Minibinder variants against a Mesorhizobium DUF465 protein

The target was a DUF465 domain-containing protein from Mesorhizobium.

Target sequence: MRGRSWIKALRQDEARQVRARIAELERNLTVAFPARGRQLQQDAGHELRNAKFRLERLEECIAAMH

Starting binder: SPSREEDIRLSENFIEALRRLAERVGREGKISDARAVSRMANDLERFVRENRKNFDVDAFFDITEKQLKKVSSETRSEIEDLLEELVDALHA

Folding the sequences together gives this model.
Amino acid sequence: MRGRSWIKALRQDEARQVRARIAELERNLTVAFPARGRQLQQDAGHELRNAKFRLERLEECIAAMH
Amino acid sequence: SPSREEDIRLSENFIEALRRLAERVGREGKISDARAVSRMANDLERFVRENRKNFDVDAFFDITEKQLKKVSSETRSEIEDLLEELVDALHA
Repeated sequence: MRGRSWIKALRQDEARQVRARIAELERNLTVAFPARGRQLQQDAGHELRNAKFRLERLEECIAAMH
Repeated sequence: SPSREEDIRLSENFIEALRRLAERVGREGKISDARAVSRMANDLERFVRENRKNFDVDAFFDITEKQLKKVSSETRSEIEDLLEELVDALHA
């Protein structure tokens, strides 16, 4: 039967996915977008800030689990 | 460990907590999350109904884990908090 280590693993897996998405977004934002990509650049910037905030909360949660 | 009926009772309490969560996130305007959490609760309720005689908590958790991918990160964290409570109760 699964225990608290399973819950921690779920959160760690989510954190890995968020880190991967942050890296993808940062790479995309460092590449010059043509003018046609302005809305996409604004959307990516918003998503990046939200992803970093979510990662910080996840890491705090994981650190509180022993 | 608790009997099969106790495991079912605890799992049904978790399903009810999911329904309360869906209502709250829906009131907060997170409609997509509210729908996804309600669907999770429905699928788990069906699993309990169909598998009461041979209830397997780990199969219940497999369904839950698969559907966690369909909710936002914030809502997923709240579900994981509820899962932690269920896990603690099952091990009590």

Every structure and binding outcome here is a prediction drawn from a modeled interface, and none was measured.

1. Binder mutations E65L, S73D and S77E vs. the starting design, the initial running best: a large predicted advantage to the running best. On binder helix 3, E65 had formed a salt bridge with target R2, hydrogen-bonded to target W6 and rested against target L10. On helix 4, S73 had contacted target E14 and R54, while S77 grazed target R11. The candidate could not be placed reliably on the target. Leucine cannot make the polar bonds of E65, which may have contributed.

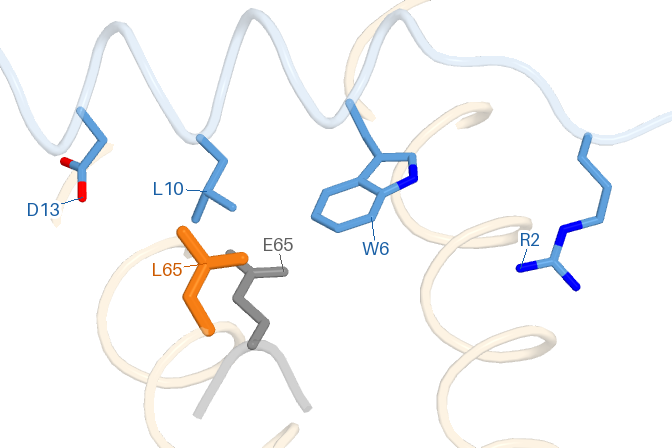
E65L beside target R2, W6, L10 and D13, with the old side chain gray, the new one orange and target residues blue. These views use one predicted model apiece and draw its polar contacts as dashes; some don't hold up in repeat predictions, and the text doesn't count them.

2. The next candidate carried E65K, S73I and E85I. Predicted call: reduced binding. K65 still touched target L10 but lost the bonds to target R2 and W6, plausibly because the charge reversal did not suit the nearby arginine. I73 traded the serine's contacts for nonpolar packing against target V18, and binder position 85 made no lasting contact before or after.

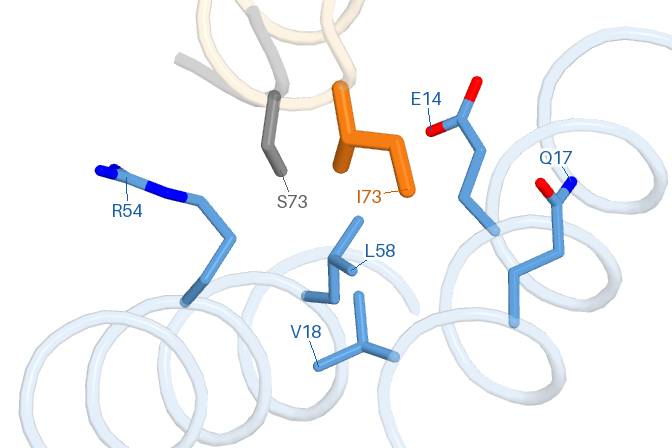
S73I near target E14, Q17, V18 and R54.

3. D58N, F61I and L68K, compared with the running best, were predicted to reduce affinity sharply. All three lay on helix 3, where D58 had held target M1 and the R2 backbone, F61 had lain against target R2 and W6, and L68 had brushed target L10. No dependable binding mode emerged, so losing the aromatic ring was only one possible cause.

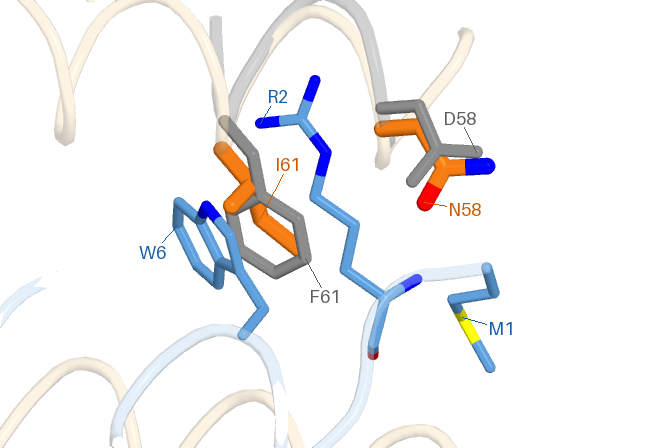
D58N and F61I laid onto the earlier design's pose, with target M1, R2 and W6.

4. E65K, R76W and D81T vs. the running best: predicted binding strongly favored the running best. Each mutation removed a charge used in a salt bridge, respectively with target R2, E14 and R11. The modeled complex was too uncertain to show new contacts, but giving up three charge pairs at once was a likely cost.

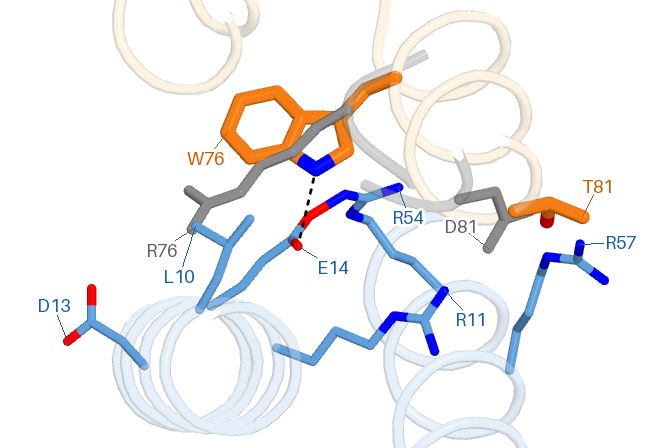
R76W and D81T among target L10, R11, D13, E14 and R54.

5. F61Y, E74L and E84L came next. Predicted call: much weaker binding. Binder E84, on helix 4, had paired with both target R4 and R11 while touching target I7, and leucine could offer only nonpolar contact. Y61 added a hydroxyl to the ring that had faced target R2 and W6, while E74 had made no consistent contact. With no trustworthy placement, their effects could not be separated.

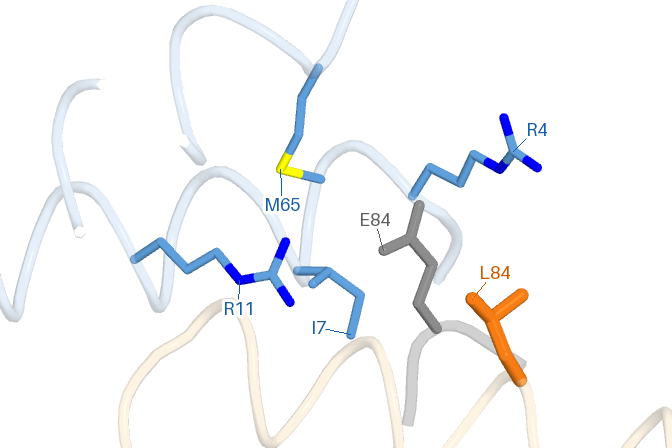
E84L laid onto the earlier design's pose, with target R4, I7 and R11.

6. S77Q, V87T and H91W were predicted to leave affinity far below that of the running best. Binder V87 had nestled against target G3, W6 and I7, a largely nonpolar patch that may not suit threonine's hydroxyl. The other mutations enlarged helix 4 side chains near target R11 and M1. How this candidate would sit remained unresolved.

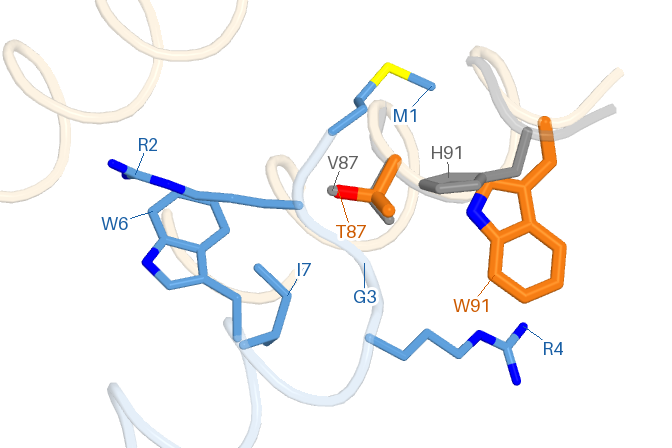
V87T and H91W laid onto the earlier design's pose, with target M1, G3, W6 and I7.

7. E65K and E80V vs. the running best: a wide predicted margin for the running best. Binder E80, on helix 4, had touched target L10 and paired with target R11, though it sat near the like charge of target E14. K65 again reversed the charge facing target R2. The model gave no reliable arrangement, leaving the valine's own effect unknown.

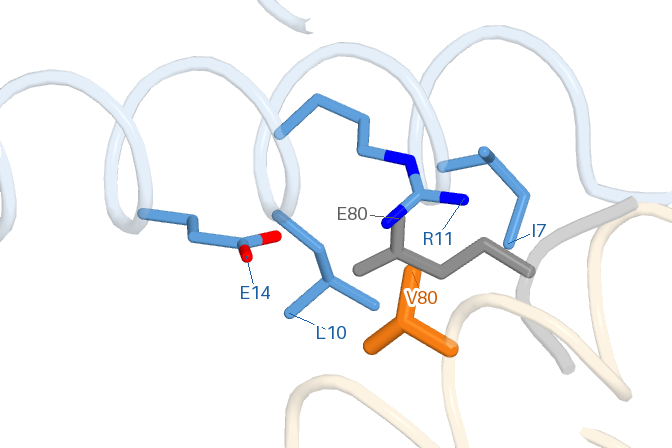
E80V beside target I7, L10, R11 and E14.

8. For F61A with L83P, the predicted call was greatly reduced binding. Binder F61 and L83 had met target W6 from neighboring helices, with L83 also touching target I7. Alanine removes the ring and proline tends to break a helix, so either could explain why no convincing complex was modeled.

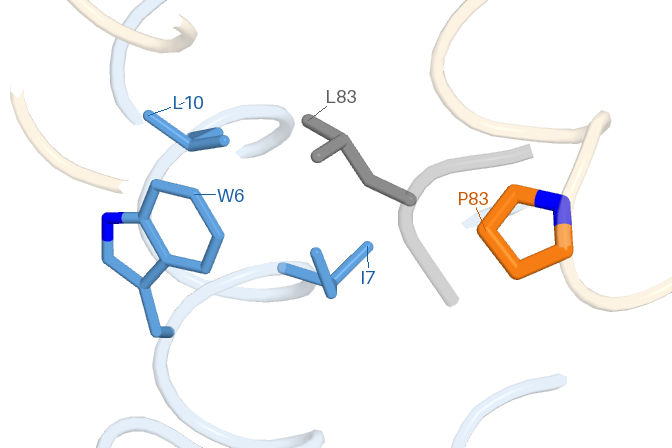
L83P laid onto the earlier design's pose, with target W6, I7 and L10.

9. D7M, S73T and E80V, compared with the running best, were predicted to enhance affinity greatly. V80 kept the packing against target L10 and R11, giving up a salt bridge but removing an acid from beside target E14. T73 lay against target E14 and V18 and hydrogen-bonded to target R54. Binder M7, on helix 1, only skimmed target M1, while binder D58 and H91 gained hydrogen bonds to the target's N-terminal backbone. Relieved repulsion and threonine's extra methyl may both have helped, though neither was isolated. All three mutations were carried forward in the new running best.

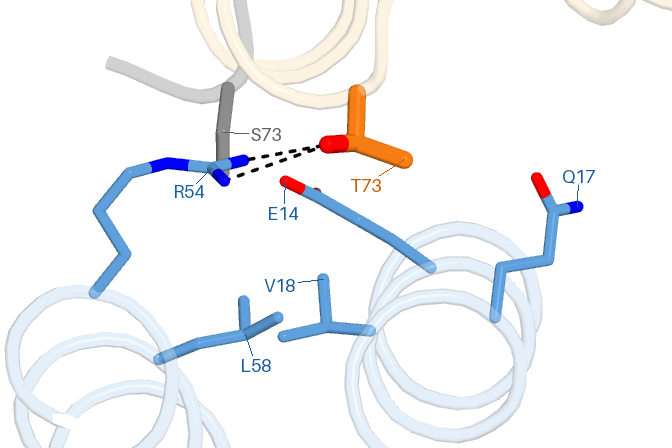
S73T near target E14, Q17, V18 and R54.

10. F61D and V80Y vs. the new running best: the running best was far ahead in predicted binding. Y80 added hydrogen bonds to target E14 and the L10 backbone. D61 still touched target R2 and W6 and bonded to the R2 backbone, but binder D58 lost its hold on target M1 and R2. That loss, or the missing aromatic ring at position 61, may have outweighed the added contacts.

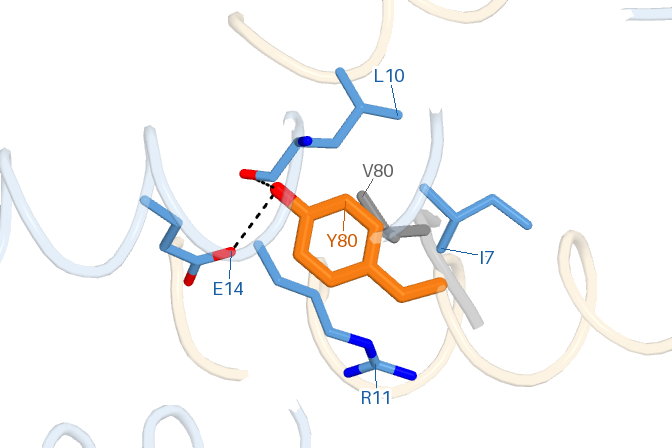
V80Y beside target I7, L10, R11 and E14.

11. Next were R76N and E84D. Predicted call: little change in binding. In the running best, R76 had paired with target D13 and hydrogen-bonded to target Q17, whereas N76 scarcely reached the target. The shorter D84 kept target I7 and R11 but lost the bridge to target R4. The lost bonds therefore seemed dispensable here. Neither mutation was kept.

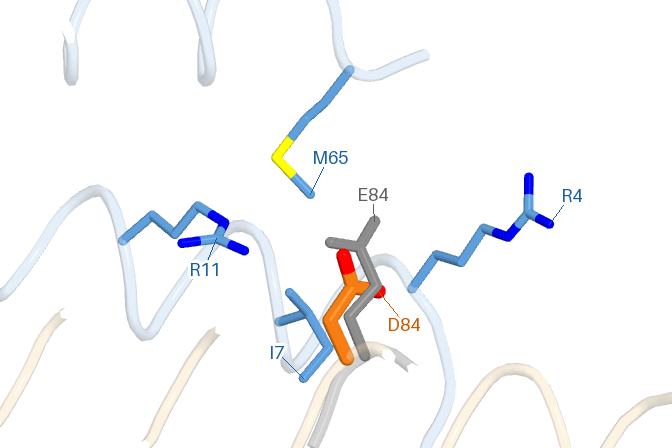
E84D near target R4, I7 and R11.

12. D58G, F61V and T73E, compared with the running best, were expected to lower affinity substantially. G58 let go of target M1 and R2, and V61 presented a smaller surface to target R2 and W6. E73 touched target Q17 in place of threonine's contacts with target E14, V18 and R54. The candidate probably suffered from loosening both ends of the interface together.

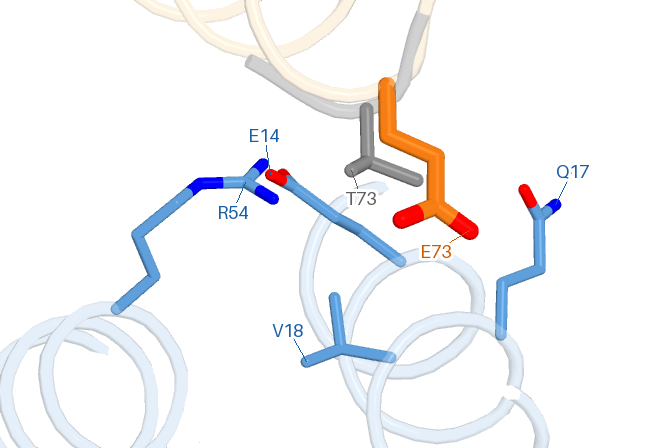
T73E among target E14, Q17, V18 and R54.

13. E74M and D88E vs. the running best: predicted advantage to the running best. On helix 4, position 74 leaned on target R54 with either side chain, and E88 preserved the salt bridge to target R4. Binder R76 lost its bridge to target D13, but candidate 11 had tolerated that, so the contacts did not explain the decline.

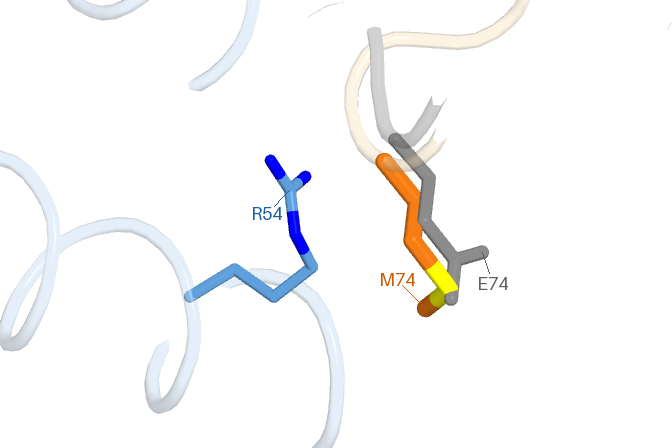
E74M beside target R54.

14. Another candidate combined F61G and R76S. Predicted call: far weaker binding. Glycine removed the side chain that had covered target R2 and W6, and serine shortened the one reaching target D13 and Q17. No reliable complex resulted. Since R76N had been tolerated in candidate 11, the missing phenylalanine was the likelier cause.

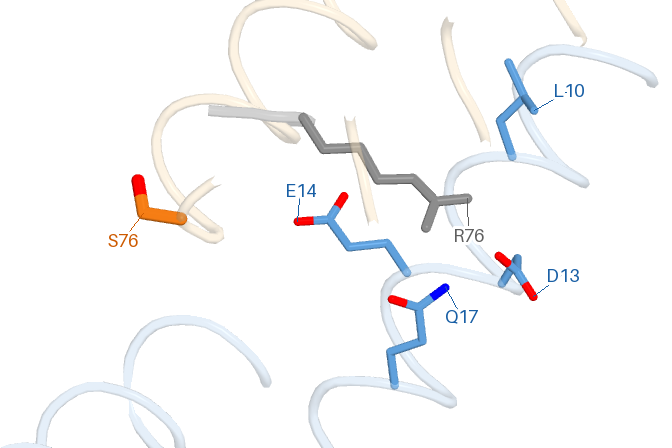
R76S laid onto the earlier design's pose, with target L10, D13, E14 and Q17.

15. M7Q and H91N, compared with the running best, were predicted to roughly preserve affinity. Binder Q7 grazed target M1 just as methionine had. At the end of helix 4, N91 kept the hydrogen bond to the target R2 backbone but shed the packing against target M1 and G3, suggesting that this packing mattered little. The running best stayed unchanged.

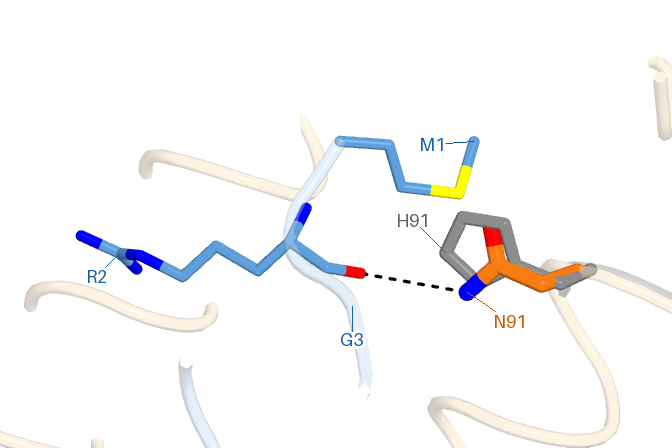
H91N near target M1, R2 and G3.

16. R76F and D81N vs. the running best: predicted advantage to the candidate. F76 replaced polar bonds with packing against target D13 and E14, perhaps using the carbon portions of those acids. N81 held target R11 by a hydrogen bond instead of a salt bridge. Binder T73 shifted from target V18 to Q17 and lost one bond to target R54, while the backbone of binder S77 gained one to target R11. A closer local fit may explain the gain, which neither mutation could claim alone. Both were carried forward.

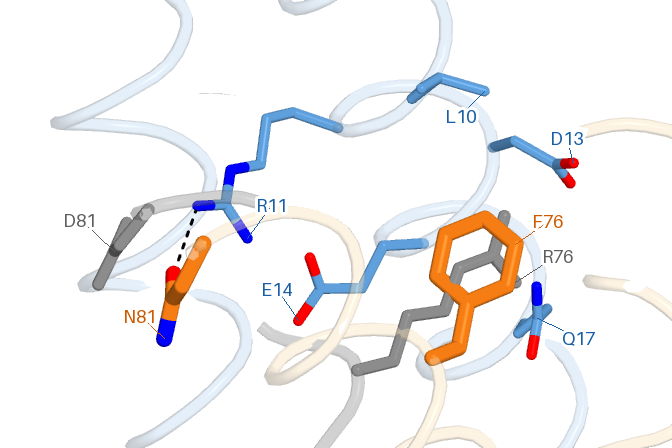
R76F and D81N among target L10, R11, D13, E14 and Q17.

17. M7Y, E65R and V80E were tried on that running best. Predicted call: strongly reduced binding. R65 abandoned target R2 and W6 for a salt bridge with target D13, close to the like charge of target R16. E80 paired with target R11 and R54 but returned an acid to the vicinity of target E14. Binder Y7 reached target R2 and W6, while binder V57 and D58 lost target M1. The new bridges apparently could not offset the repulsions and lost N-terminal contacts.

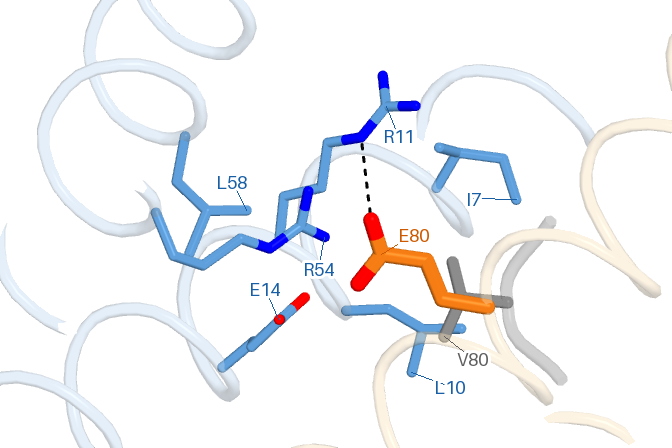
V80E beside target L10, R11, E14 and R54.

18. E65N, D88P and L90D, compared with the running best, were predicted to reduce affinity markedly. N65 lost the bonds to target R2 and W6, and P88 lost the bridge to target R4 while possibly distorting helix 4. D90 touched target R4 instead of M1, which also slipped from binder V57 and D58. A weakened grip on the target's N-terminus was again a plausible cause.

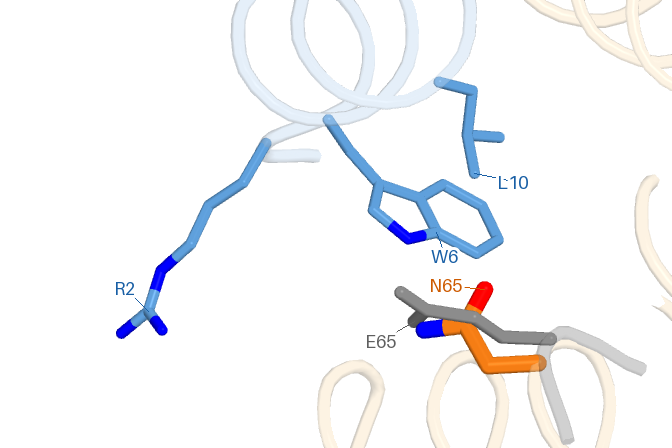
E65N near target R2, W6 and L10.

The best design overall was candidate 16, which carried D7M, S73T, R76F, E80V and D81N. Its interface was modeled with confidence, and it was predicted to bind far better than the start.

Final binder: SPSREEMIRLSENFIEALRRLAERVGREGKISDARAVSRMANDLERFVRENRKNFDVDAFFDITEKQLKKVSTETFSEIVNLLEELVDALHA

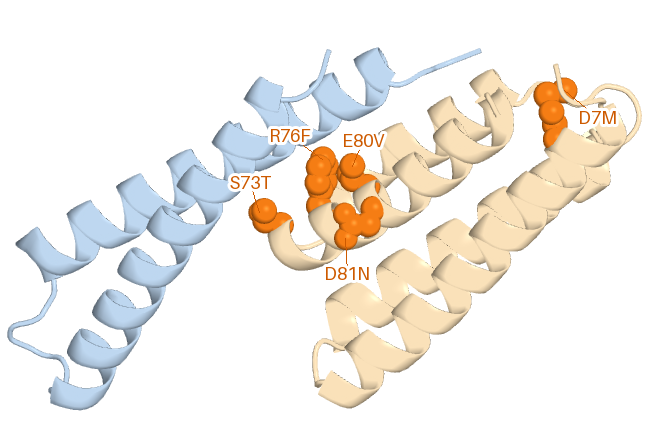
The whole final complex, with the target pale blue, the binder pale orange and side chains that differ from the start as orange spheres.

The predictions favored a binder whose helices 3 and 4 held the target's N-terminal loop and the helix after it. On helix 3, that meant D58 bonding to the loop backbone, phenylalanine at 61 against target R2 and W6, and acids at 62 and 65 paired with target R2. Every candidate that altered F61 or E65 fared worse, although always with other mutations present. Nonpolar binder residues completed this patch, with V57 and L90 on target M1, L83 and V87 on target W6, and L68 on target L10.

Along helix 4, the favored combination was threonine at 73 near target Q17 and R54, phenylalanine at 76 over target D13 and E14, and a small nonpolar valine at 80 against target L10 and R11. Polar or acidic side chains at 81, 84 and 88 met target R11 and R4, while binder positions 7 and 91 appeared more forgiving. The predictions argued against a positive charge at 65, an acid at 80, proline within helix 4, and extra contacts gained at the expense of the binder's hold on target M1, R2 and W6.